# Substitutions in a minibinder against a RelE/ParE family toxin

The target is a type II toxin-antitoxin system RelE/ParE family toxin from Gammaproteobacteria.

Target sequence: MYKIELSTAAAKIYLRLPFSVRSQMDSRLQLLAQDPYARNNNIKLLTGEKGCYRLRVGDWRIIYEIVNDSLTIYVIKIGQRKEVYIHEDAPTDYLKK

Starting binder sequence: MSEAIKKLRKAYEKAAKKLPEKEGKELLESFESMLKNLDPNNPKSEAAFMQFADGLMKVALKQ

In silico complex, binder last:
Amino acid sequence: MYKIELSTAAAKIYLRLPFSVRSQMDSRLQLLAQDPYARNNNIKLLTGEKGCYRLRVGDWRIIYEIVNDSLTIYVIKIGQRKEVYIHEDAPTDYLKK
Amino acid sequence: MSEAIKKLRKAYEKAAKKLPEKEGKELLESFESMLKNLDPNNPKSEAAFMQFADGLMKVALKQ
Repeated sequence: MYKIELSTAAAKIYLRLPFSVRSQMDSRLQLLAQDPYARNNNIKLLTGEKGCYRLRVGDWRIIYEIVNDSLTIYVIKIGQRKEVYIHEDAPTDYLKK
Repeated sequence: MSEAIKKLRKAYEKAAKKLPEKEGKELLESFESMLKNLDPNNPKSEAAFMQFADGLMKVALKQ
């Protein structure tokens, strides 16, 4: 089971989320921690960043990396769709394992 | 509620007192939200909860 760690910036946003958003995000992060490579339509590999992924939670996006050496999912950024626009405009399913 | 979770809850209460009132309330609310998502049928759920909640408290106190 992977650990979940938040960057300082991500933690500040997480603490200010509305209760319902935070609850939904927690549930999704726990599933991610159990198997970060499981098929999930809400996950995309971000182009231009090796090992960097996006998890969609409603209107929110979680940008994270998988650090296999320490079995850690490091959450880099949490933001709404408009604030987290990076290289997710094209499907890249054939680039996943 | 396990003894580890009870101890962490007390640590959160102490941390909230060190923060401005609004931020302390947000911290305590986050603990209760995380506790609601704890899966009592999955023993790994408590370990993940403890690790995540401890890290979050430490980040909140750095401010």

All structures and binding effects described here are computed predictions, and none has been measured.

1. The binder substitutions L27D and V59R are predicted to strongly destabilize the complex. In the starting design, L27 on helix 2 grazes target L15, and V59 on helix 3 rests against target T8 and A11. The mutant has no reliable pose. Placing charges against this largely nonpolar patch is a plausible cause, though neither substitution can be blamed alone. The starting design remains the current lead.

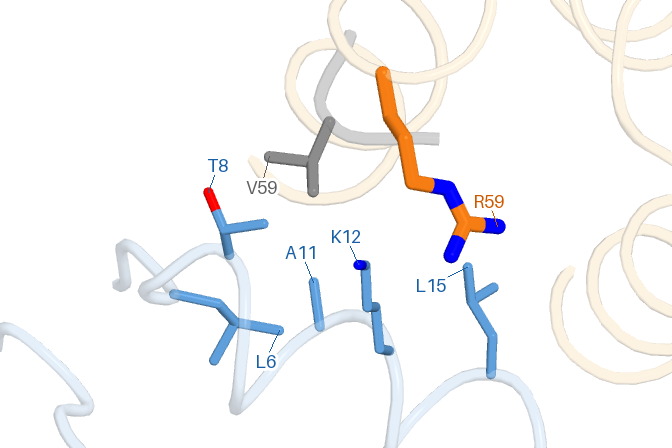
V59R overlaid on the earlier pose, with the old side chain gray, the new one orange, and target L6, T8, A11, K12 and L15 blue. Throughout, dashed lines are the polar contacts of just the one model drawn; the text counts only contacts that most of the models share.

2. N37K with A48E is predicted to destabilize the complex. Binder N37, on helix 2, hydrogen bonds to target D26 and the backbone of target S23, while A48 on helix 3 lies against target M1. A lysine near an aspartate looks attractive on paper, but the mutant cannot be placed with confidence, perhaps because the longer side chains fit poorly. Both are dropped.

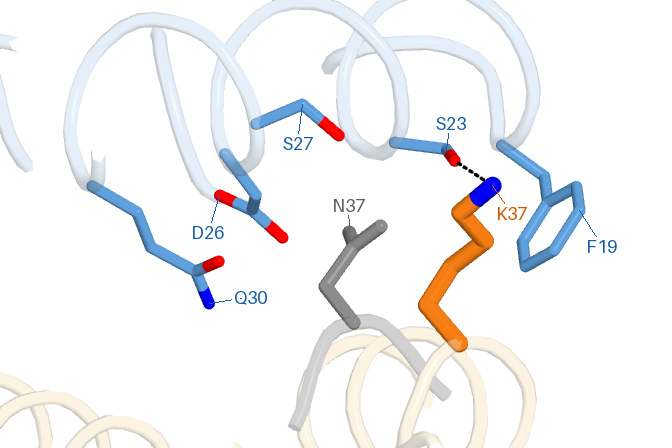
N37K beside target F19, S23, D26, S27 and Q30.

3. On its own, F52L is predicted to destabilize the complex. The binder's F52 ring reaches from helix 3 to target I4, L6 and Y14. Leucine is hydrophobic too, but it may fill that space less well in this design. With no dependable pose for the mutant, that remains an inference. The current lead keeps F52.

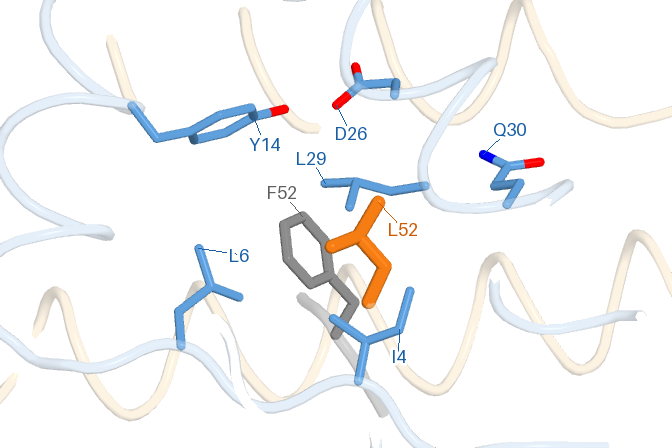
F52L among target I4, L6, Y14, D26, L29 and Q30.

4. For M34R, N37R and Q51Y together, the prediction is a large destabilization. Binder M34, on helix 2, lightly contacts target Y14 and D26, and N37 bonds to target S23 and D26. Q51, on helix 3, lies against target K3 and hydrogen bonds to the backbone of target I4. No trustworthy pose emerges, possibly because the bulkier residues crowd the interface, and none is kept.

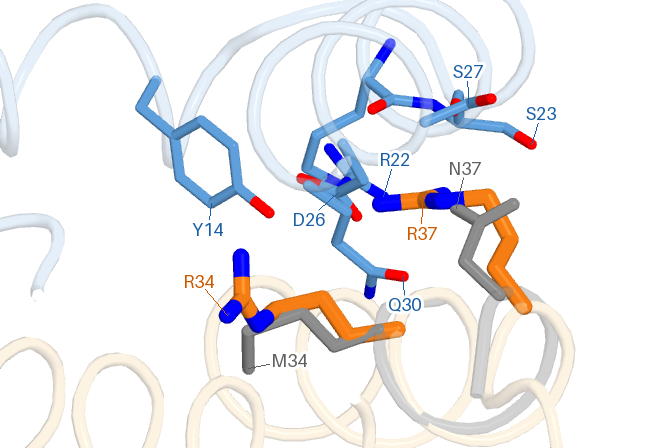
N37R and M34R overlaid on the earlier pose, near target Y14, R22, S23 and D26.

5. Combining M34I, N37A and L56V is predicted to stabilize the complex. Binder I34 gains a backbone hydrogen bond with target D26, and A37 trades the asparagine's hydrogen bonds for packing against that same aspartate. On helix 3, V56 retains the leucine's contacts with target Y14 and L15 but loses A11. Elsewhere, binder E29 forms a salt bridge with target R22, and S33 bonds to the backbone of target R22 and S23, although Q51 loses its bond to target I4. More compact side chains may let helix 2 settle closer. This mutant becomes the current lead.

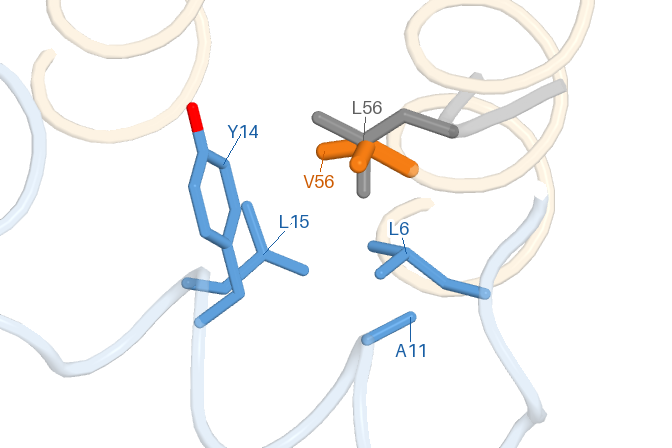
L56V next to target L6, A11, Y14 and L15.

6. E26K plus S30Q, both on helix 2, is predicted to destabilize the complex. The original residues make only glancing contacts. Binder Q30 now packs against target L15 and R22, but K26 brings a positive charge close to that arginine. Binder I34 also loses its bond to target D26, and K36 leaves target F19. Charge repulsion may outweigh the added contacts, and the pair is discarded.

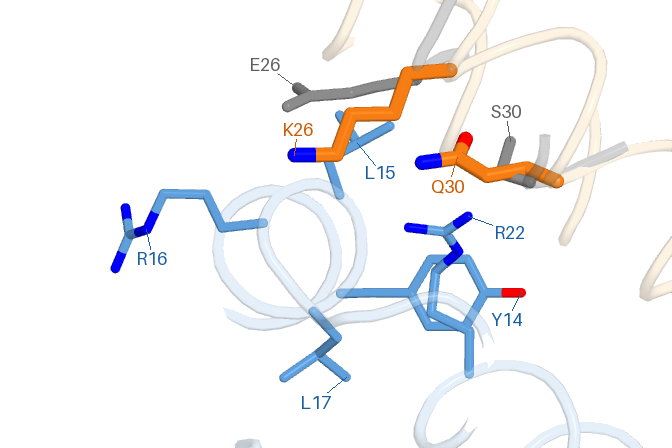
S30Q and E26K with target Y14, L15, R16, L17 and R22.

7. With F52I and Q63H, the complex is predicted to be much less stable. In the current lead, F52 contacts target I4, L6, Y14 and L29 and shares a backbone-to-backbone hydrogen bond with I4. The binder's terminal Q63 only brushes target K12. That makes the swap from a ring to a β-branched side chain the likelier culprit, but there is no reliable pose to check. Neither is retained.

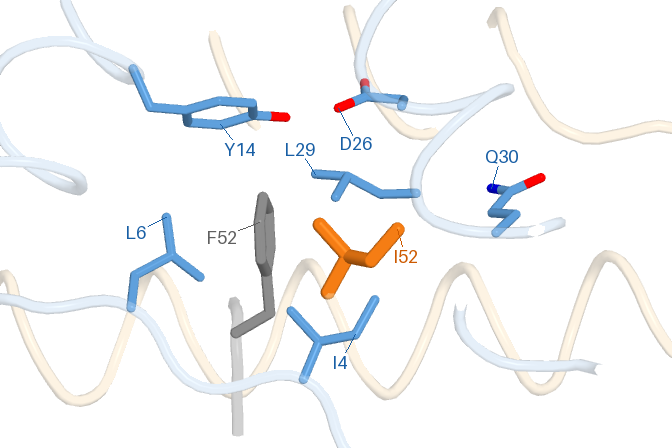
F52I surrounded by target I4, L6, Y14, D26, L29 and Q30.

8. S33R, paired with the reversion A37N, is predicted to destabilize the complex severely. Binder S33, on helix 2, sits against target F19 and R22 and hydrogen bonds to target D26 and the backbone of R22 and S23. Binder A37 packs against the same aspartate. The mutant's placement is uncertain, and arginine may simply be too large for a site so close to the target's backbone. The current lead stands.

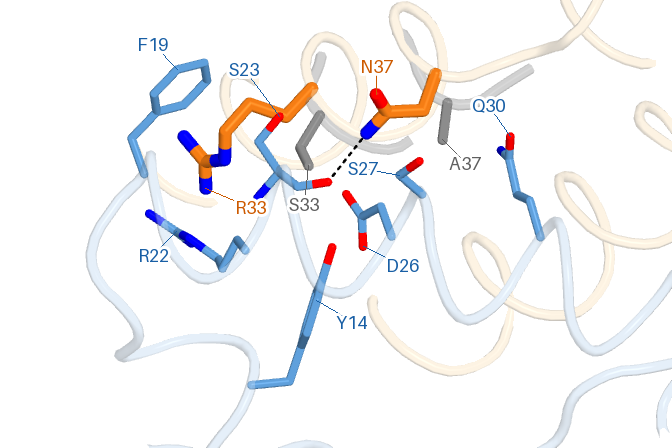
S33R and A37N facing target F19, R22, S23, D26 and S27.

9. Shortening a helix 3 side chain with Q51N is predicted to stabilize the complex. The glutamine lies against target K3, whereas the asparagine packs against and hydrogen bonds to target E5 on the same strand. Binder S30 also gains contact with target R22. The shorter amide appears to suit this strand better, and N51 joins the current lead.

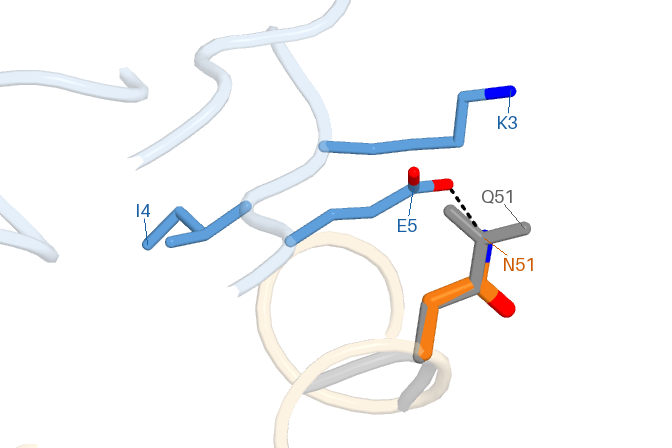
Q51N alongside target K3, I4 and E5.

10. E29D and K36M, on helix 2, are together predicted to stabilize the complex. Binder E29's salt bridge with target R22 gives way to faint contacts between D29 and target F19 and R22. M36 rests on target F19, as the lysine does. An uncharged methionine may be a better neighbor for that ring, but the contacts do not clearly explain the gain. Both substitutions are carried forward.

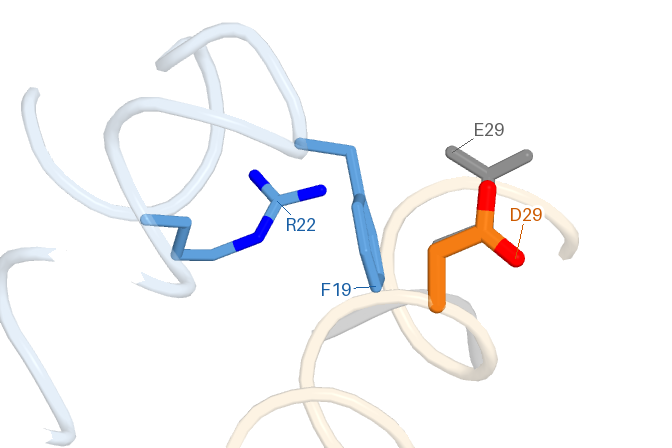
E29D near target F19 and R22.

11. The mutant with D29N and S45K is predicted to form a far less stable complex. Binder N29 turns the aspartate's faint contacts into packing with target F19 and a hydrogen bond to target R22. On helix 3, K45 keeps the serine's contact with target Q30 but loses target M1. Binder S33 gives up its bonds to the backbone of target R22 and S23 and bonds to target Y14. Losing a negative charge while adding a positive one may matter, though these mixed changes hardly explain so large a drop. The current lead is unchanged.

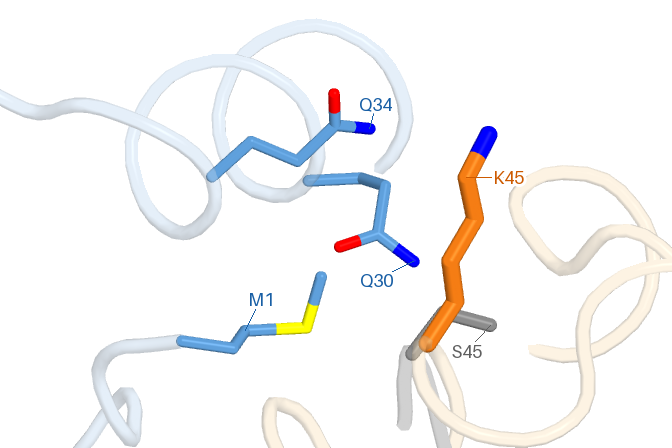
S45K with target M1, Q30 and Q34.

12. F52I with Q63M is predicted to strongly destabilize the complex. Binder I52 keeps target I4 and L29 and adds Q30, but loses target L6, Y14 and the backbone bond to I4. M63 packs against target T8, A11 and K12, where the glutamine only skims target L15. Extra packing at the terminus apparently cannot offset the losses at the center, and the mutant is set aside.

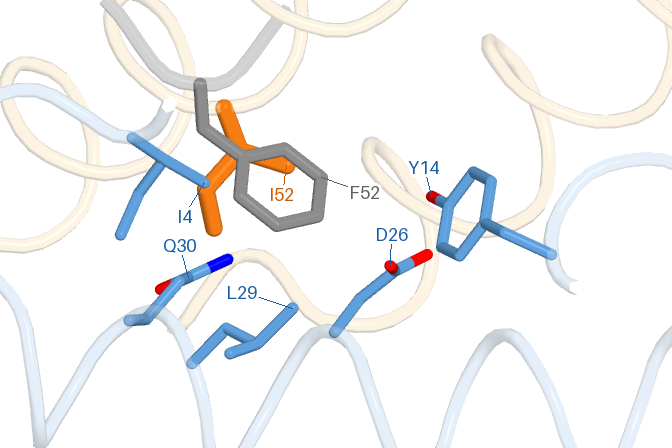
F52I with the old binder overlaid on the new pose, among target I4, Y14, D26, L29 and Q30.

13. D39Q and F49T bring a large predicted destabilization. Binder position 39, in a loop, has little contact with the target either way. F49, on helix 3, spans target I4, D26, L29 and Q30, and threonine replaces that packing with a hydrogen bond to Q30. The hydrogen bonds of binder S33 also rearrange. Lost nonpolar contact is the likely cost, and neither substitution is adopted.

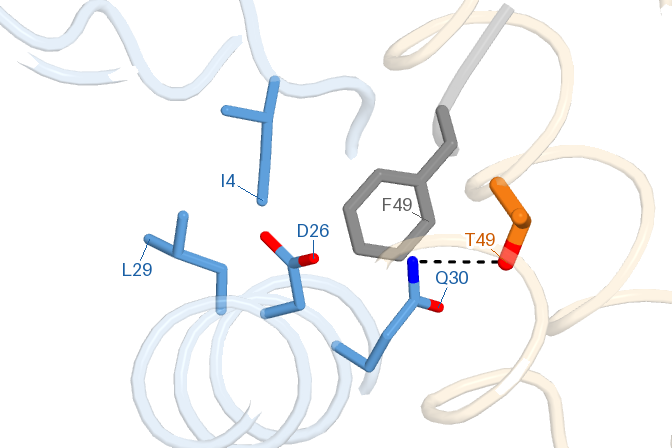
F49T beside target I4, D26, L29 and Q30.

14. F49A alone is predicted to destabilize the complex sharply. Alanine just reaches target Q30 and loses the ring's contacts with target I4, D26 and L29. Binder S45 also leaves target Q30, and S33 exchanges its bonds to the target backbone for another bond to target R22. Removing this ring with everything else unchanged probably leaves a gap. The current lead stays as it is.

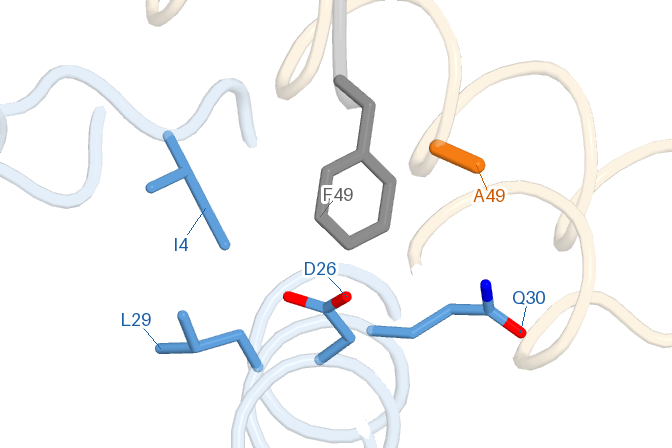
F49A beside target I4, D26, L29 and Q30.

15. F49A combined with F52L is predicted to stabilize the complex. Binder A49 now packs against target Q30. L52 gives up target L6, Y14 and the backbone bond to I4, and contacts target I4, D26 and L29, much of the surface that F49 covers in the preceding design. Binder E32 gains target F19, and S33 rearranges its bonds to target R22 and S23. Each substitution is unfavorable alone, although F52L is tested singly only in the starting design. The pair may let helix 3 reseat so that leucine fills the vacated space. This mutant becomes the current lead.

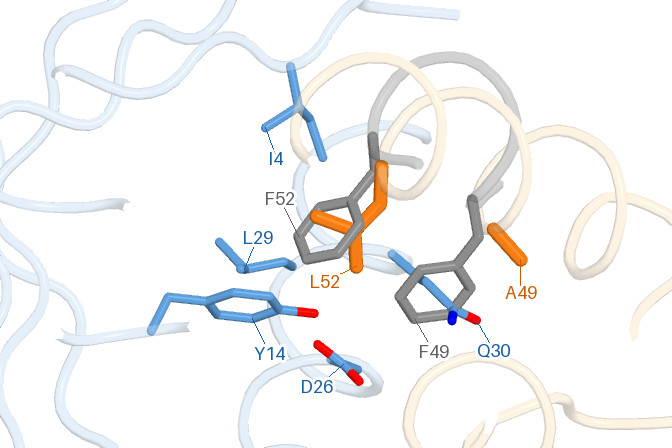
F52L and F49A with the old binder overlaid on the new pose, among target I4, Y14, D26, L29 and Q30.

16. S30A is predicted to leave the stability of the complex essentially unchanged. Serine and alanine at this helix 2 position both pack against target R22, and binder D29 picks up a backbone hydrogen bond with that arginine. The hydroxyl seems to contribute little. The current lead keeps S30.

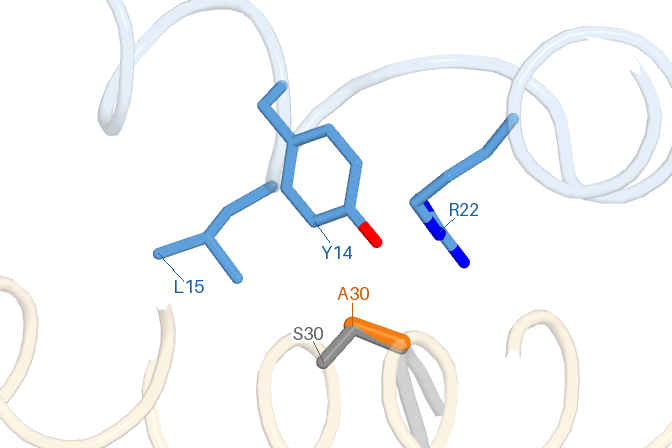
S30A near target Y14, L15 and R22.

17. Introducing L52R and V59E is predicted to greatly destabilize the complex. Binder L52 lies against target I4, D26 and L29, and V59 against target L6 and A11. The mutant has no credible pose. Although an aspartate is nearby for the arginine, burying charges on these mostly hydrophobic surfaces probably costs too much. Both are rejected.

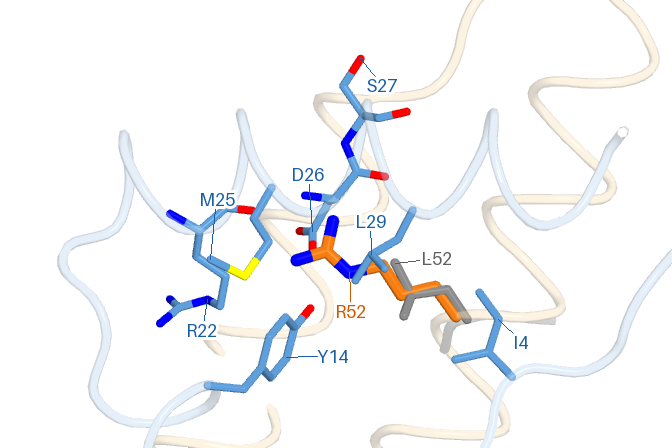
L52R overlaid on the earlier pose, near target I4, Y14, M25, D26 and L29.

The best design overall is mutant 15, which carries E29D, M34I, K36M, N37A, F49A, Q51N, F52L and L56V. It is predicted to form a far more stable complex than the starting design, and its interface is modelled with confidence.

Final binder sequence: MSEAIKKLRKAYEKAAKKLPEKEGKELLDSFESILMALDPNNPKSEAAAMNLADGVMKVALKQ

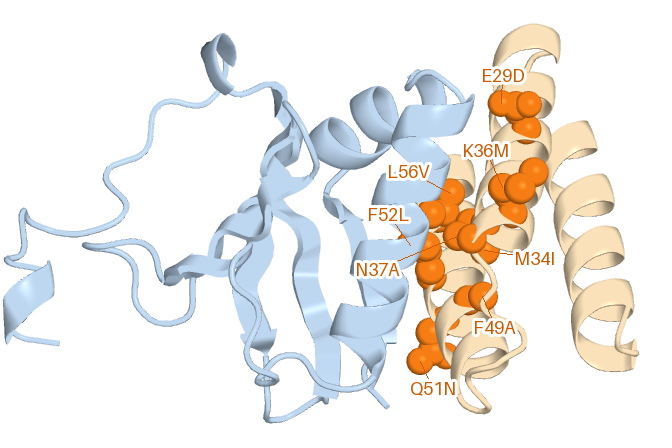
The whole final complex, with the target pale blue, the binder pale orange, and side chains that differ from the start as orange spheres.

Against this target, the predictions favor a nonpolar face on binder helix 3: L52 against target I4 and L29, V56 against target Y14, and V59 against target L6 and A11. Binder positions 49 and 52 are best chosen together, with alanine and leucine preferred to two phenylalanines. Position 51 favors asparagine, although its hydrogen bond partner varies and is the backbone of target Y2 in the final model.

On helix 2, the favored design places small S33 and A37, along with I34, around target D26, and sets M36 against target F19. Acidic binder residues suit the neighboring basic patch, with E26 pairing with target R16 and D29 with target R22 in the final model. Binder position 30 accepts serine or alanine.

The predictions disfavor shrinking only one of the binder's phenylalanines at 49 and 52. On the less direct evidence of combined substitutions, they also argue against isoleucine at binder position 52, charges at 27, 52 or 59, long basic side chains at 33, 34 or 37, and added positive charge near target R22.